# Nanobody swaps at the surface of a PCu(A)C copper chaperone

A methionine, set on a strand near a histidine and two glutamates, marks this site on the copper chaperone PCu(A)C from Melioribacter. The sequence shown may be one domain of the protein, and the binder is a nanobody (VHH).

Target: MKRILLLTIFLPLLINAQQSKLKIESAWARPAASGHNSALYMTISNTGDSEDTLYAAKSAAAQIVEIHETYKAGDDMMGMREVDHVEIAPESSVSFKPGGHHIMLIGATIDLKAGDTIKVDLFFRKNGKLTVEATVKSF

Starting nanobody: QVQLQESGGGLVQPGGSLRLSCAASGSSVIIDYMGWYRQPPGKQREWVATISRGGKEYYADSVKGRFAISRDNAKNTVYLQMNDLKPEDTAVYYCNAMYGEGQSWGQGTQVTVSS

Computed backbone of the complex, before any changes:
Amino acid sequence: MKRILLLTIFLPLLINAQQSKLKIESAWARPAASGHNSALYMTISNTGDSEDTLYAAKSAAAQIVEIHETYKAGDDMMGMREVDHVEIAPESSVSFKPGGHHIMLIGATIDLKAGDTIKVDLFFRKNGKLTVEATVKSF
Amino acid sequence: QVQLQESGGGLVQPGGSLRLSCAASGSSVIIDYMGWYRQPPGKQREWVATISRGGKEYYADSVKGRFAISRDNAKNTVYLQMNDLKPEDTAVYYCNAMYGEGQSWGQGTQVTVSS
């Protein structure tokens, strides 16, 4: 009796690293005197094929830096609150704008005057740290 | 829209204590953050402490361990317990409230720490 030798071919699993490709655009901040509050607005675009997540922000320009959303607090009332994260889907963008998401800058450490530039570090789960240079705009 | 009224300022000796209060009034509104700022003589306004609606507390390093912020959400009132006061704590203290995309400031209350 011939024994049939079954050769099991183990193909190595090719793991394709999925990447988020983030771009921060139109970054600007409200003017504020030292000790006052400001906010950062921007557009975060993900041109990659995997989702990424903004989970923290830091800046030397403020004492407290938080990711916020605007929410409906009641009839014709809007509130703001800290959120733990913001997801940036693949092939999409998230706009941080008045009435939506923003980076809250509590207790400015210097005067933030129109024309100034401030640096804000954004922390993403996949892309890591991205430093944004935001222009302070007077409106 | 939201009006803020501070109280509890005054003259105190070094090592003394004061309790500041700030009540919000006006239209029915949800105030997500309340805080205290101060302006020392000849200096810019500086942040002191902030408290969220959920009770998360933040302090400037210069007051940490000496000051305690608290709030009563039902009364829309924030408090600042100031202990172990020092001459450098002399300032006009301002209440701040943050709601929606806006904020309001009180008119301020004078705190003077002097012998």
């Amino acid at each position: 009796m011939k024994r049939i030798l079954l050769l099991t071919i183990f193909l190595p699993l090719l793991i394709n690293a999925q990447q988020s490709k983030l771009k921060i655009e139109s970054a600007w901040a409200r003017p504020a005197a030292s000790g006052h509050n400001s906010a950062l607005y921007m557009t975060i675009s993900n041109t990659g094929d995997s989702e990424d997540t903004l989970y923290a922000a830091k800046s030397a320009a403020a004492q407290i830096v938080e990711i916020h959303e605007t929410y409906k607090a009641g009839d014709d009332m809007m509130g703001m609150r800290e959120v733990d994260h913001v997801e940036i889907a693949p092939e999409s963008s998230v706009s941080f704008k008045p009435g939506g998401h923003h980076i809250m800058l509590i207790g400015a450490t210097i005067d933030l005057k129109a024309g100034d530039t401030i640096k804000v570090d954004l922390f993403f789960r996949k892309n890591g740290k991205l430093t944004v240079e935001a222009t302070v705009k007077s409106f | 829209q939201v009006q803020l009224q501070e109280s509890g300022g005054g003259l105190v000796q070094p090592g003394g204590s004061l309790r500041l209060s700030c009540a919000a009034s006006g239209s029915s509104v949800i105030i997500d953050y309340m805080g205290w700022y101060r302006q020392p003589p000849g200096k810019q306004r500086e942040w002191v402490a902030t408290i969220s609606r959920g009770g998360k507390e933040y302090y400037a390093d210069s007051v940490k361990g000496r000051f305690a912020i608290s709030r009563d959400n039902a009364k829309n009132t924030v408090y600042l317990q100031m202990n172990d006061l020092k001459p450098e704590d002399t300032a006009v203290y301002y209440c701040n409230a943050m709601y929606g995309e806006g904020q309001s400031w009180g008119q301020g209350t004078q705190v003077t720490v002097s012998s």

All structures and all shifts in binding are computed, and none has been checked by experiment. Residues are numbered sequentially along each chain, without an antibody numbering scheme.

The methionine is target M80, and binder D32 and M98 initially pack against it. Nearby, binder Y33 hydrogen-bonds to target E66 and H68. Each trial makes two swaps in the working design, the best binder so far, and is compared with it.

## CDR1 and CDR3 along the target strands

Trial 1 combines I31->F in CDR1 with E101->D in CDR3, and predicted binding is stronger. Binder I31 has no stable contact, whereas F31 grazes target M77. Binder E101 hydrogen-bonds to target Y41, T70 and the G99 backbone, and the shorter D101 trades these for a salt bridge with target R30. The charge pair may help, though its share cannot be separated. Both swaps enter the working design.

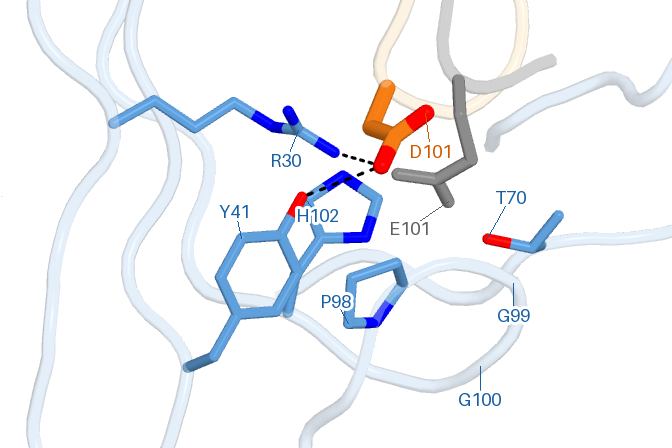
E101->D near target R30, Y41, T70 and G99, with the old side chain gray, the new one orange and target residues blue. Dashes in these pictures mark polar contacts in a single prediction; the text counts only contacts that most of the models share.

In trial 2, D32->Y and Y33->V in CDR1 make predicted binding much weaker. No reliable pose emerges, so the new contacts are unknown. Binder D32 had hydrogen-bonded to target Y71 and the M80 backbone, while binder Y33 bonded to target E66 and H68 and packed on H68 and I106. Valine cannot form those side-chain bonds, and a ring at 32 may crowd the strand. Neither swap is kept.

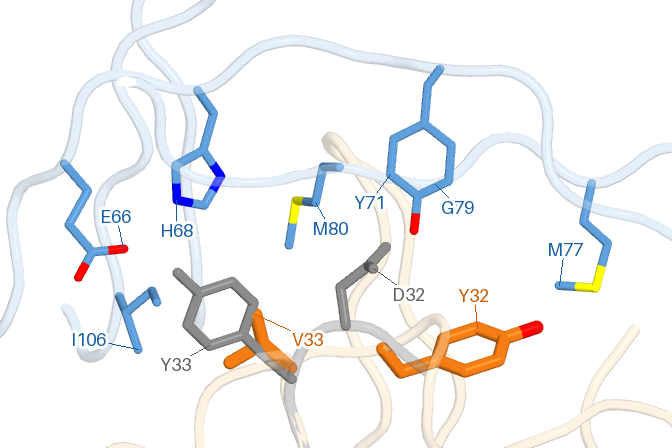
Y33->V and D32->Y near target E66, H68, Y71 and M80, with the variant laid onto the earlier design's pose.

Trial 3 pairs S27->F with Y33->T, both in CDR1; predicted binding is far weaker and the pose uncertain. Phenylalanine lacks the hydroxyl of binder S27, which hydrogen-bonds to target D75. Threonine has a hydroxyl but is probably too short to reach target E66 as tyrosine does. The pair is dropped.

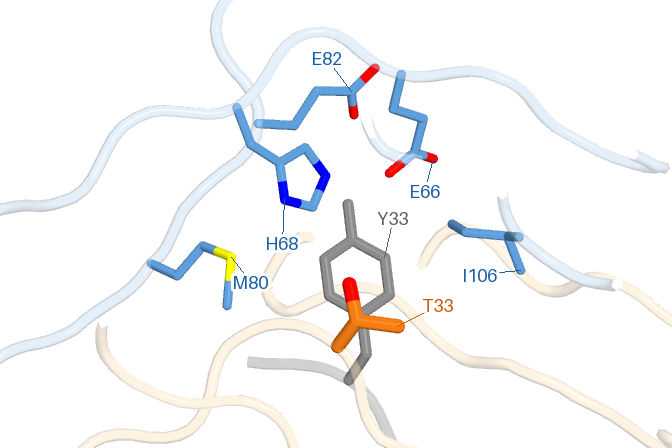
Y33->T beside target E66, H68 and I106.

With V29->I in CDR1 and M98->D in CDR3, trial 4 also gives much weaker predicted binding and no trustworthy placement. Binder V29 had rested on target A73, G74 and D75, and binder M98 on target N37, M80 and I106. Isoleucine adds only one carbon, whereas aspartate brings a charge to a largely nonpolar patch, making it the likelier cause. The working design stands.

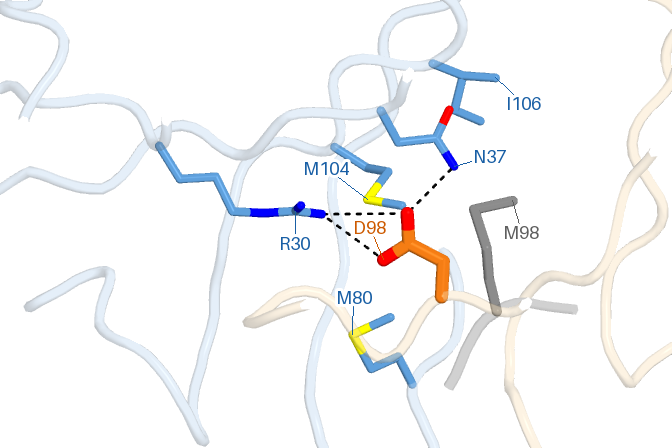
M98->D among target N37, M80, M104 and I106.

## The edges of CDR1 and CDR2

Trial 5 introduces S28->R in CDR1 and T50->H in CDR2, and predicted binding is weaker. The backbone hydrogen bond from binder S28 to target D75 gives way to R28 packing on target D76, without a salt bridge. Binder T50 skims target I64 and I106, and H50 skims only I106. Neighboring contacts are both gained and lost, leaving no clear explanation. Both swaps are set aside.

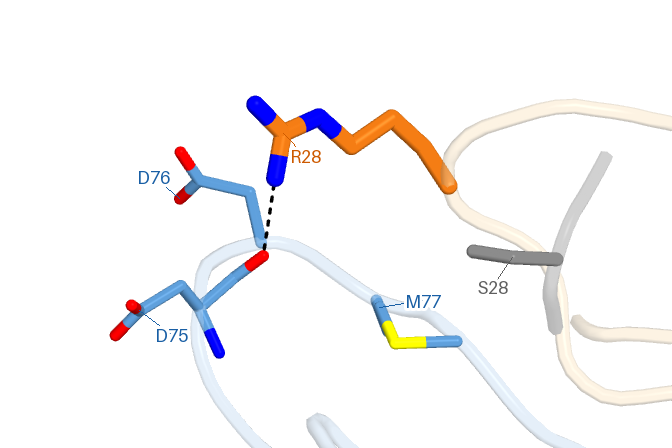
S28->R near target D75, D76 and M77, with the old binder laid onto the new pose.

Trial 6 makes S27->I in CDR1 and K56->V in CDR2. Predicted binding is much weaker, and the complex cannot be modelled with confidence. Binder position 27 again loses the serine that bonds to target D75. Binder K56 only brushes target E66 and E82, but its positive charge may still complement those acids. Neither swap is retained.

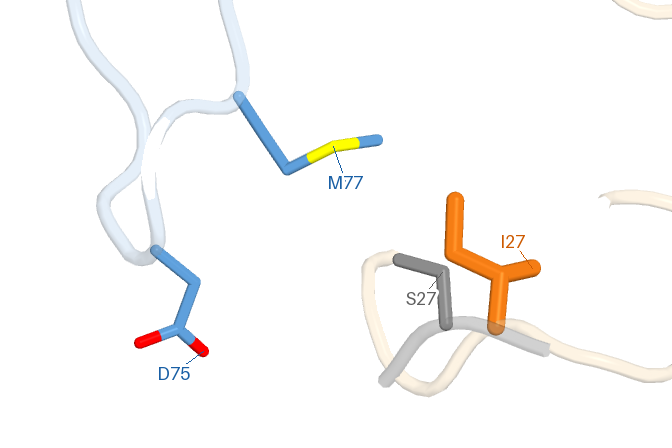
S27->I beside target D75 and M77.

## Charged and polar contacts

For Y33->L in CDR1 and D101->E in CDR3, trial 7 returns far weaker predicted binding and an unresolved pose. Leucine offers nonpolar bulk but cannot reproduce the hydrogen bonds from binder Y33 to target E66 and H68. Lengthening binder D101 may disturb its salt bridge with target R30, although the starting design accommodates glutamate there. Suspicion therefore leans toward the leucine, and the working design is unchanged.

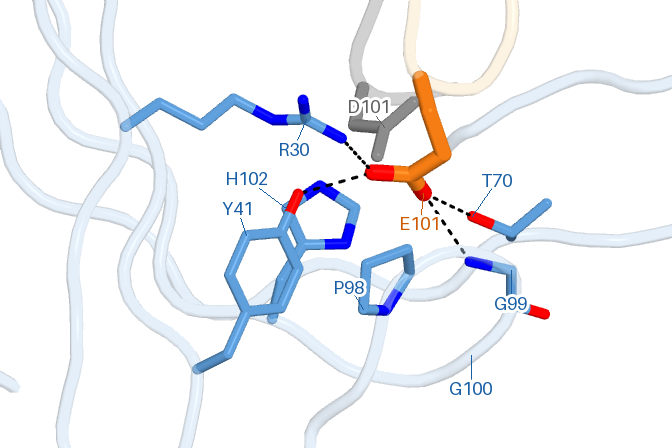
D101->E near target R30, Y41, T70 and G99.

Trial 8 brings together Y58->K in CDR2 and Q103->E in CDR3, and predicted binding becomes stronger. Binder Y58 packs on target I64 and hydrogen-bonds to E66; K58 instead lies against target E66 and forms salt bridges with both E66 and E82. Binder position 103 keeps its hydrogen bond to target N37. A flexible cation between two acids is the plausible benefit, though it is not tested alone. Both swaps carry forward.

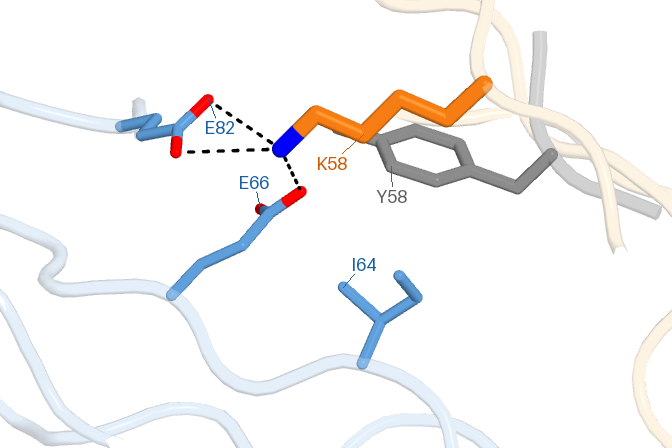
Y58->K beside target I64, E66 and E82.

In trial 9, D32->S in CDR1 and R53->Q in CDR2 yield much stronger predicted binding. Binder D32 had hydrogen-bonded to target Y71 and the M80 backbone, yet S32 makes only a glancing contact with M80. Next door, binder F31 gains a backbone-to-backbone hydrogen bond with target M80 and packs on A73. Binder R53 only skirts target Y71, whereas Q53 packs on target R81. The smaller serine may let CDR1 settle against the strand, and neutral glutamine may relieve repulsion between arginines. The working design takes both.

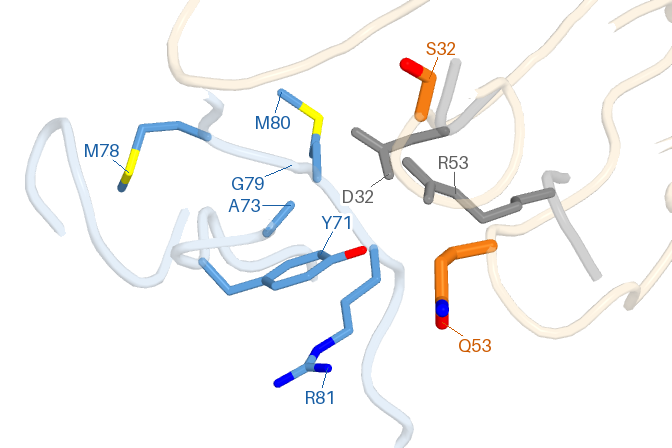
D32->S and R53->Q near target Y71, A73, M80 and R81.

## Around target M80

Trial 10 replaces two tyrosines, Y33->S in CDR1 and Y99->S in CDR3, leaving predicted binding far weaker and the pose in doubt. Binder Y99 has only light contact with target M78, G79 and M80. Binder Y33 bonds to target E66 and packs on H68 and I106, so shrinking it probably costs more. Both tyrosines stay.

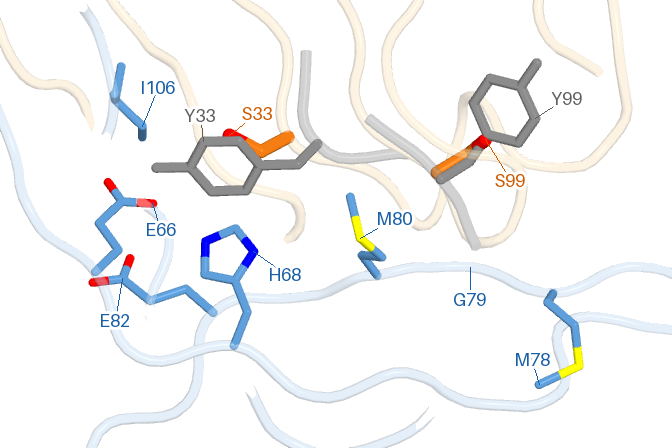
Y33->S and Y99->S near target E66, H68, M78, M80 and I106.

Trial 11 applies F31->I in CDR1 and M98->F in CDR3, and predicted binding is much weaker. Binder I31 holds no lasting contact, giving up the packing on target A73 and the backbone bond to M80, although binder I30 and S32 pick up similar contacts. Binder F98 still meets target N37, M80 and M104 but loses I106. Backbone bonds from binder G100 and D101 also disappear, suggesting that a rigid ring may displace CDR3. The pair is discarded.

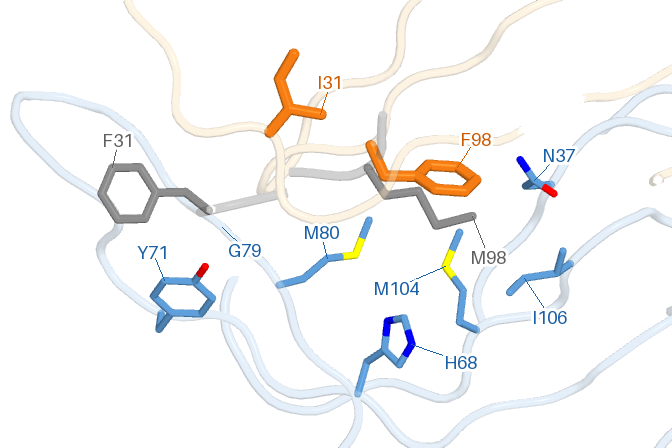
M98->F and F31->I near target N37, Y71, M80, M104 and I106.

With S27->T in CDR1 and Y99->W in CDR3, trial 12 leaves predicted binding essentially unchanged. Binder S27 by now packs on target M77, a contact T27 does not hold. Binder W99 grazes target M78, G79 and M80 just as tyrosine does, so the larger ring appears to add little. The working design keeps S27 and Y99.

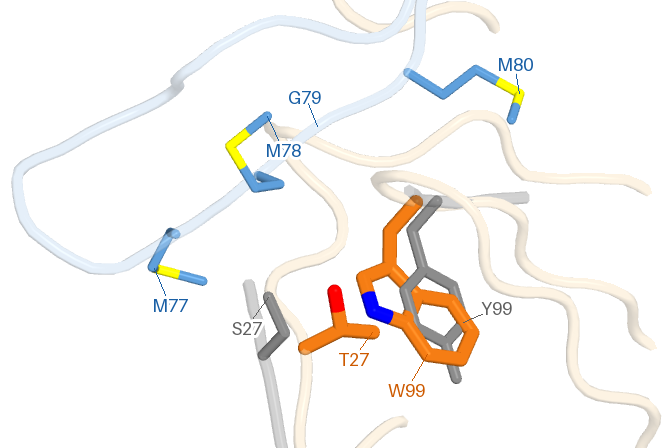
Y99->W and S27->T beside target M77, M78, G79 and M80.

Trial 13 makes two CDR3 swaps, M98->I and E103->N; much weaker predicted binding follows, with no dependable pose. Binder M98 had spanned target N37, M80, M104 and I106, which a shorter, branched isoleucine may be unable to do. Asparagine may likewise fall short of the hydrogen bond from binder E103 to target N37. Neither is adopted.

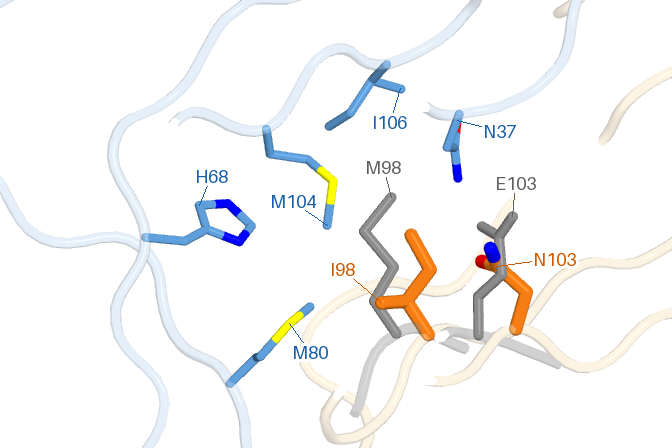
M98->I and E103->N near target N37, M80, M104 and I106.

## The CDR3 backbone near target T70 and M78

In trial 14, S32->W in CDR1 and G100->L in CDR3 make predicted binding weaker. Binder W32 loses even serine's light touch on target M80, and binder F31 loses its backbone bond there. Binder L100 packs on target T70, M78 and G99, but the backbone hydrogen bonds that glycine made to T70 and M78 are gone. Added bulk seems to hold the backbones apart. The small residues remain.

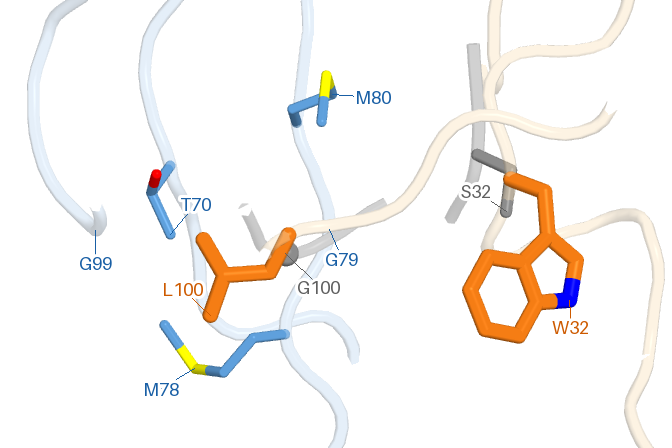
G100->L and S32->W near target T70, M78, M80 and G99.

Trial 15 couples Y33->G in CDR1 with G100->A in CDR3, and predicted binding is far weaker. Binder G33 keeps none of tyrosine's contacts with target E66, H68 and I106. Binder A100 only brushes target T70 and M80 and, like leucine, loses both backbone bonds. Even a methyl group may be too much here, though the missing tyrosine could account for much of the drop. Both swaps are rejected.

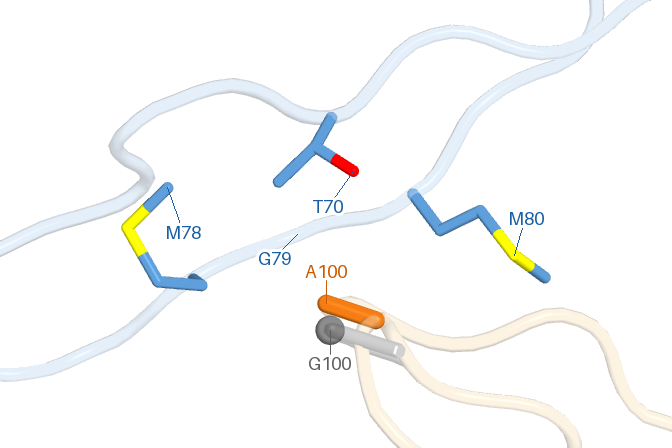
G100->A beside target T70, M78 and M80.

## The resulting interface

The best design comes from trial 9 and carries I31->F, D32->S, R53->Q, Y58->K, E101->D and Q103->E. Its predicted binding is much stronger than that of the start, and its interface is modelled with confidence.

Final nanobody: QVQLQESGGGLVQPGGSLRLSCAASGSSVIFSYMGWYRQPPGKQREWVATISQGGKEKYADSVKGRFAISRDNAKNTVYLQMNDLKPEDTAVYYCNAMYGDGESWGQGTQVTVSS

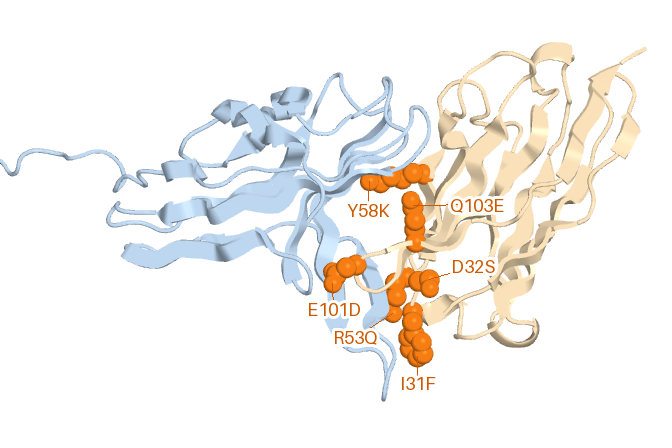
The whole final complex, with the target pale blue, the binder pale orange and side chains that differ from the start as orange spheres.

## What the target wants from a binder

Because swaps come in pairs, preferences at single positions are inferences. The predictions favor tyrosine at binder 33, whose ring covers target H68 and I106 while its hydroxyl reaches E66. They favor flexible methionine at binder 98, across target N37, M80, M104 and I106, and glycine at binder 100, where the backbone bonds to target T70 and M78. Phenylalanine at binder 31 and a small residue at 32 accompany a further backbone bond to target M80.

Around this core, the predictions favor binder K58 between target E66 and E82, and neutral Q53 against target R81. Binder D101 sits by target R30 and T70, ending with hydrogen bonds rather than a salt bridge, and binder E103 bonds to target N37. Binder framework residues Y37, Q44, R45, W47 and W105, never varied, cover target S34 to N37, Q63, I64 and I106.

The predictions argue against smaller or aliphatic residues at binder 33, charged, branched or aromatic replacements at 98, any side chain at 100, large rings at 32, and bulky nonpolar groups at 27.